Q: What is the starting design, and how does it sit on its target?

A: It is a 70-residue minibinder against Lectin-D2 from Phytolacca americana.

Target: APECGERASGKRCPNGKCCSQWGYCGTTDNYCGQGCQSQCDYWRCGRDFGGRLCEEDMCCSKYGWCGYSDDHCEDGCQSQCD

Starting binder: PVTFKNLSKKQRRLVWKEMLRILQKKQKKKKKPAKKGAAGPALDQRVYRELLKMPAEELERLLKKAAKAA

Predicted complex (target, then binder):
Amino acid sequence: APECGERASGKRCPNGKCCSQWGYCGTTDNYCGQGCQSQCDYWRCGRDFGGRLCEEDMCCSKYGWCGYSDDHCEDGCQSQCD
Amino acid sequence: PVTFKNLSKKQRRLVWKEMLRILQKKQKKKKKPAKKGAAGPALDQRVYRELLKMPAEELERLLKKAAKAA
Repeated sequence: APECGERASGKRCPNGKCCSQWGYCGTTDNYCGQGCQSQCDYWRCGRDFGGRLCEEDMCCSKYGWCGYSDDHCEDGCQSQCD
Repeated sequence: PVTFKNLSKKQRRLVWKEMLRILQKKQKKKKKPAKKGAAGPALDQRVYRELLKMPAEELERLLKKAAKAA
């Protein structure tokens, strides 16, 4: 049975995960890309995305992307940089 | 058992960095390397997926390798 989206009465995925066009929760492009119904900005963050904080304590890069690399956590990191 | 989500943030950064190095090496062997900011979201999302599905024994080996390289 669908976990989210129109087929699940508008239910949102836990932990900020993307709701795919089929009503299932995940974080890959199949969930967050074309057809995504909700929380499609799971990997985005920072000032260009309403100050969104990354899930799982990931760092927000200067380009507004979530991750754990040095490019995310060092020079220009917007949030959760430690 | 060891899983990516049970690792400390410091450990997650270590294994992420090492997995990123591994995947970047694989990209360099191809004729169409990603450039100019393209190394961001697609490659990092691949890293995340690989680490989440990684068996505990393999993840432990990766963590040891990453800690040694640090």

The binder's first helix lies against the target's Tyr68, presenting positive side chains to Asp57, Asp70 and Glu74. Its second helix meets the target's Trp43, Glu56, Trp65 and His72. All structures and outcomes here come from comparing computed models, not from measurement.

Q: The first candidate is K9A. The binder's Lys9 forms a salt bridge with the target's Asp57, hydrogen-bonds to the backbone of Asp57, Gln80 and Asp82, and rests against Tyr68. Is predicted binding up, down or flat?

A: Down, by a lot, and the model cannot place the binder with confidence. Alanine has neither the reach nor the charge for those bonds, so lysine probably serves as an anchor.

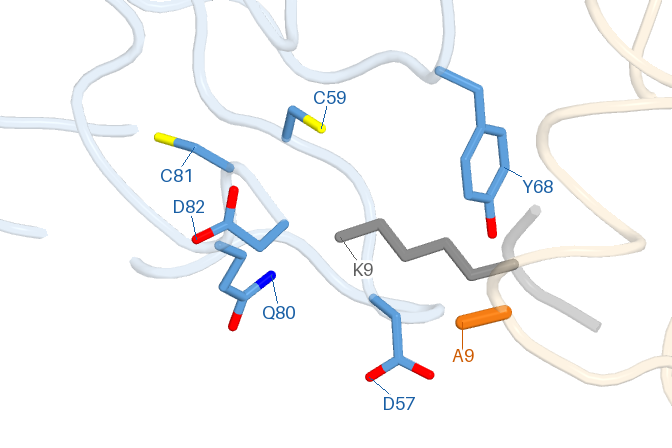
K9A near the target's Asp57, Tyr68, Gln80 and Asp82, with the old side chain gray, the new one orange and target residues blue. In every panel, a dashed line is a polar contact in that particular model; the text counts only contacts that most of the models share.

Q: R13L replaces an arginine that pairs with the target's Asp70 and Glu74 and lies against Tyr68 and Cys73. Is the modelled binding tighter or looser?

A: Far looser, with no reliable pose. Leucine offers a greasy surface but cannot pair with acids, which this site appears to need.

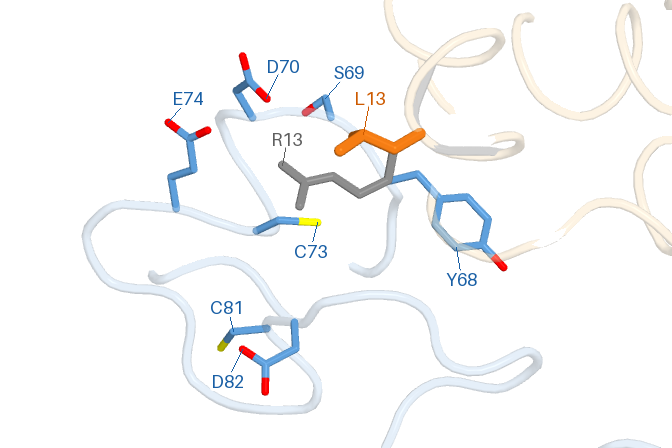
R13L with the target's Tyr68, Asp70, Cys73 and Glu74.

Q: The binder's Lys17, in the first helix, also forms a salt bridge with the target's Asp70. Could K17P weaken the interaction?

A: Yes, it is predicted to. Proline makes no lasting contact with the target. The lost charge may be responsible, or proline's tendency to disrupt helices, or both.

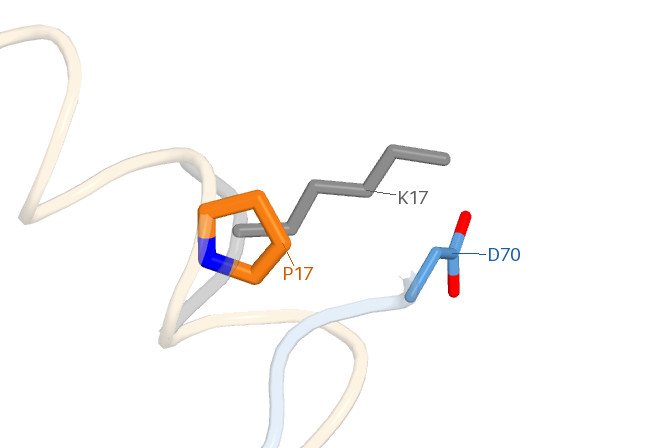
K17P beside the target's Asp70.

Q: In the second helix, Tyr48 leans on the target's Trp43 and Glu56 and hydrogen-bonds to the latter. Would one expect Y48N to bind less well?

A: Yes, much weaker binding is expected, and the binder's placement becomes uncertain. Asparagine can form hydrogen bonds, but is probably too short to stand in for a broad aromatic ring.

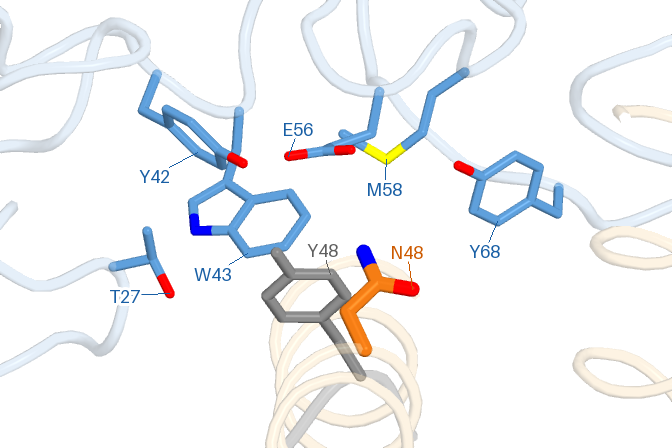
Y48N with the target's Tyr42, Trp43 and Glu56.

Q: K5M changes a loop lysine that pairs with the target's Glu56 but sits near the like charge of the target's Lys17. Up, down or flat?

A: Flat, as predicted against the starting design, which stays. Methionine rests on Glu56. The binder's Tyr48 loses its hydrogen bond there, while Lys9 trades its other contacts with Asp82 for a salt bridge. Losing both an attraction and a repulsion at position 5 may roughly cancel out.

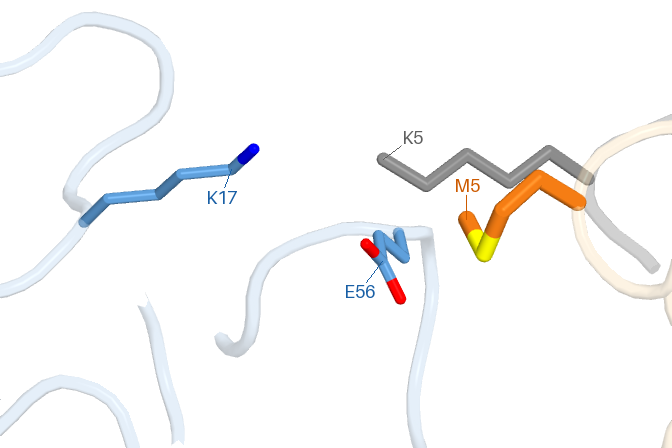
K5M near the target's Lys17 and Glu56.

Q: The binder's Asp44 sits against the target's His72. Does D44H bind more tightly or more loosely in the model?

A: More tightly, making it the best design so far. Histidine still touches His72. Its ring may fit there better, and removing a negative charge may help against this acidic surface.

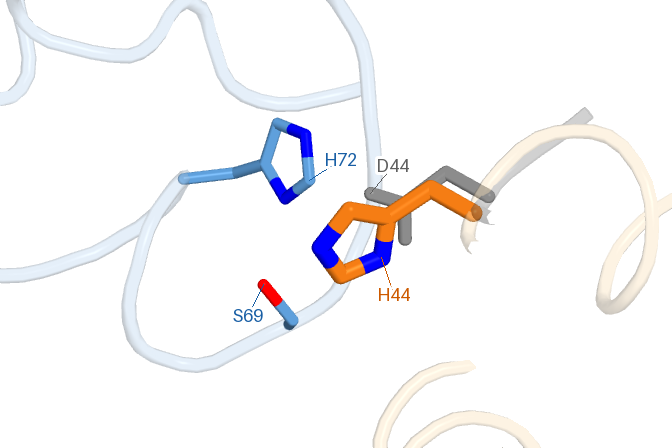
D44H with the target's Ser69 and His72.

Q: With His44 in place, Q24R alters a first-helix residue that has no consistent target contact. Could it weaken binding?

A: Unlikely; predicted binding stays similar, and the change is not kept. Arginine only grazes the target's Asp71, apparently too little to matter.

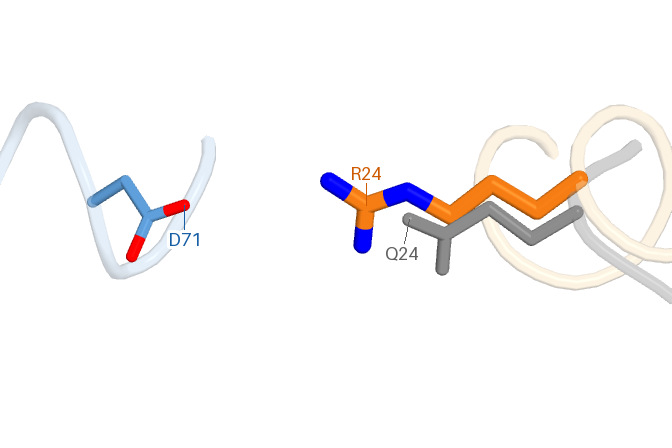
Q24R near the target's Asp71.

Q: The binder's Arg12 lies along the target's Tyr68 and hydrogen-bonds to it. Should one anticipate weaker binding from R12Y?

A: Yes, far weaker binding is predicted, with no trustworthy pose. A stiff, neutral ring probably cannot reproduce what the flexible, charged arginine does against Tyr68.

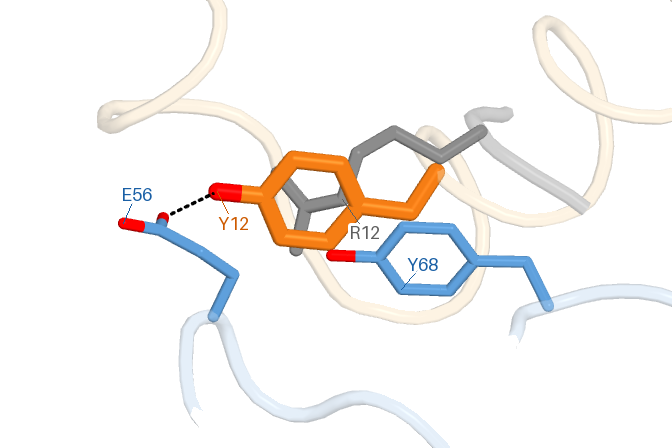
R12Y with the target's Glu56 and Tyr68.

Q: Pro41, in the binder's second helix, touches the target's Trp65. Which way does P41A move predicted binding?

A: Up, and it joins His44 in the best design so far. Alanine also touches Trp65, so the contacts do not explain the gain. The backbone may settle more comfortably without proline's ring.

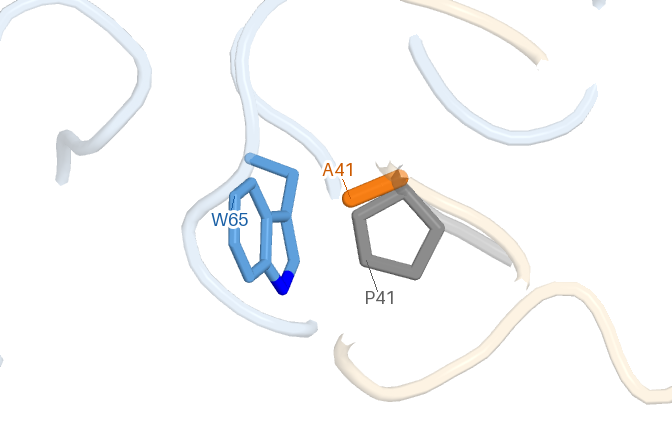
P41A against the target's Trp65.

Q: Y48R puts arginine in place of the tyrosine that meets the target's Trp43 and Glu56. Tighter or looser?

A: Much looser in the prediction, which finds no dependable arrangement. Arginine could in principle pair with Glu56, but length and charge seem a poor substitute for the ring.

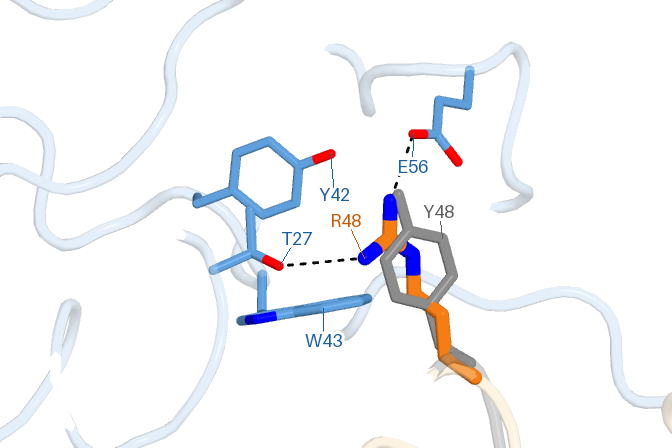
Y48R with the target's Tyr42, Trp43 and Glu56.

Q: The binder's Gln45 also rests on the target's Trp43. Might Q45H weaken the interaction?

A: Yes, the model suggests it does. Histidine keeps that contact, but the binder's Lys17 no longer packs against the target's Asp70. The stiffer side chain may shift how the binder sits, though the cause is unclear.

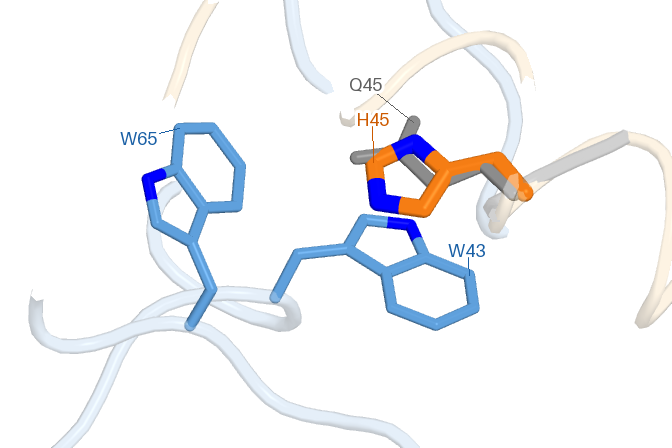
Q45H near the target's Trp43 and Trp65.

Q: Y48D swaps the tyrosine on the target's Trp43 and Glu56 for aspartate. Is binding expected to suffer?

A: Yes, it is expected to fall sharply, and the pose is uncertain. Aspartate may repel Glu56, but neutral and positive replacements also fare badly, so the missing tyrosine ring is the likelier common cause.

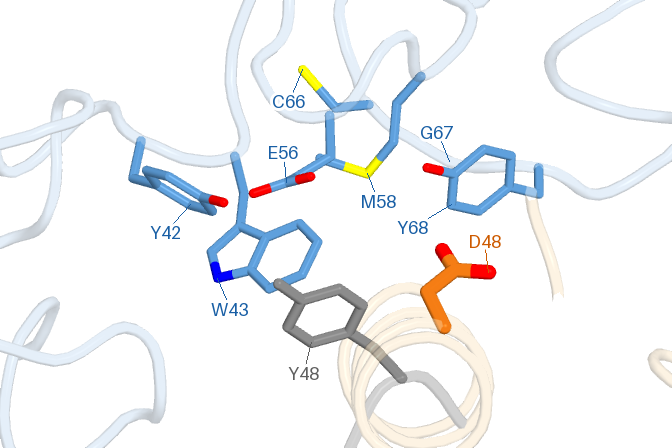
Y48D with the target's Trp43, Glu56 and Tyr68.

Q: R12T shortens the side chain that bonds to and lies along the target's Tyr68. Up, down or flat?

A: Far down in the prediction, with no convincing placement. Threonine probably cannot reach. Since bulky tyrosine does poorly too, arginine's shape and charge seem to matter beyond size alone.

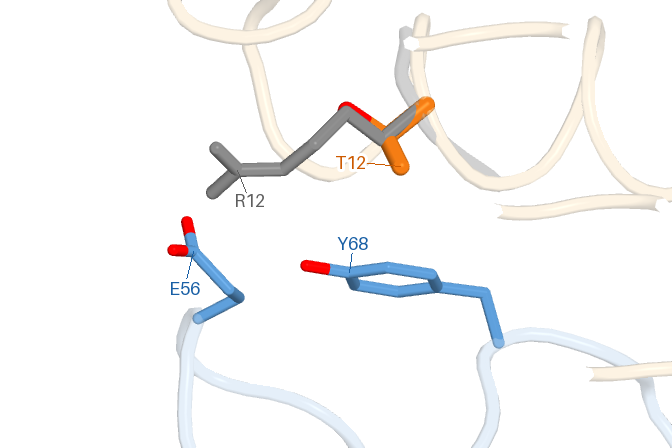
R12T with the target's Glu56 and Tyr68.

Q: R13E reverses the charge that pairs with the target's Asp70 and Glu74. Is the predicted hold tighter or looser?

A: Much looser, and no pose can be trusted. Glutamate would face acids of its own charge. Together with leucine's result, this suggests the position needs a positive side chain.

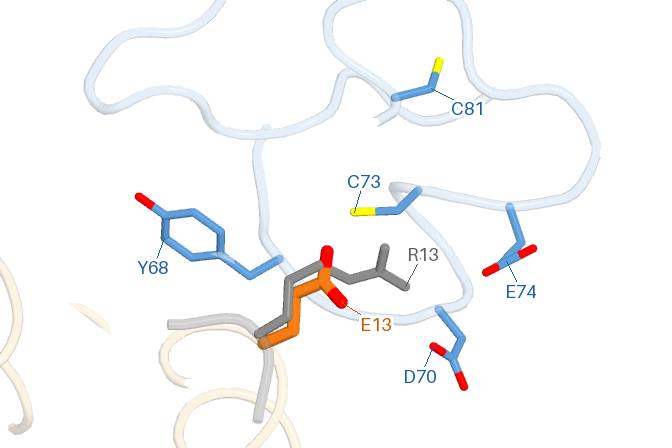
R13E with the target's Tyr68, Asp70 and Glu74.

Q: The binder's Lys36, in the loop between the helices, just brushes the target's Tyr63. Could K36G weaken binding?

A: Unlikely; it is predicted to strengthen it, and becomes the best design so far. The backbone of Gly36 hydrogen-bonds to the target's Ser61 and Asp71, although the binder's Trp16 and Lys17 stop packing against Gly67 and Asp70, respectively. Glycine's flexibility and small size probably let the loop move closer.

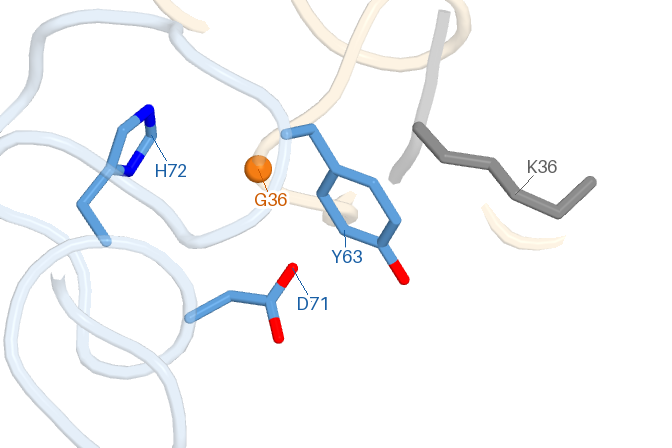
K36G near the target's Tyr63, Asp71 and His72.

Q: K5R replaces the lysine paired with the target's Glu56. Would one anticipate weaker binding than for the best design so far?

A: No, comparable binding is predicted, so lysine stays. Arginine keeps the salt bridge but approaches the target's positive Lys17, and the binder's Trp16 touches Gly67 again. As with methionine, position 5 seems tolerant.

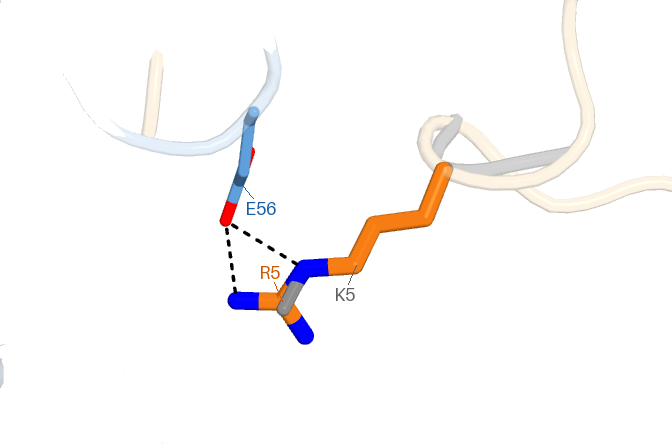
K5R beside the target's Glu56.

Q: Which design is best overall?

A: The one combining D44H, P41A and K36G. It is predicted to bind far better than the starting design, and its interface is modelled with confidence.

Final binder: PVTFKNLSKKQRRLVWKEMLRILQKKQKKKKKPAKGGAAGAALHQRVYRELLKMPAEELERLLKKAAKAA

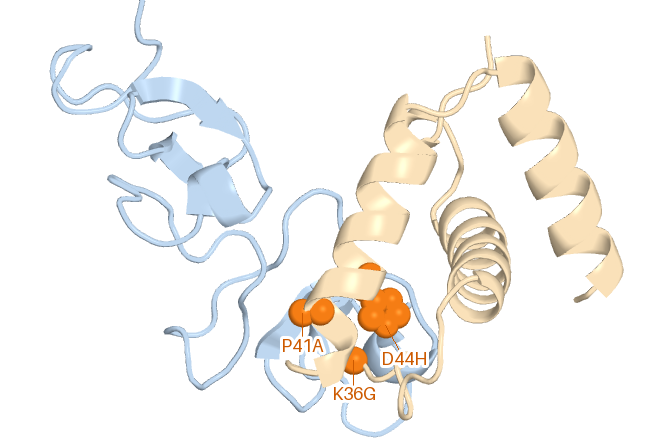
The final complex, with the target pale blue, the binder pale orange and the side chains that differ from the start as orange spheres.

Q: What does this target want from a binder?

A: The predictions favor long, positive side chains on the first helix: Lys9 for the target's Asp57 and nearby backbone, Arg12 for Tyr68, and Arg13 for Asp70 and Glu74, supported by Lys17. The binder's Phe4 and Trp16 also lie on Tyr68, but their importance is untested. On the second helix, the predictions favor the aromatic Tyr48 against the target's Trp43 and Glu56, with glutamine rather than histidine at 45.

The predicted gains come from around that core: histidine at 44 against the target's His72, a small alanine at 41 against Trp65, and glycine at 36, whose backbone reaches Ser61 and Asp71. Positions 5 and 24 seem to offer little. The models argue against removing the positive charges at 9, 12 and 13, putting proline at 17, or trading Tyr48 for a polar or charged side chain without a ring.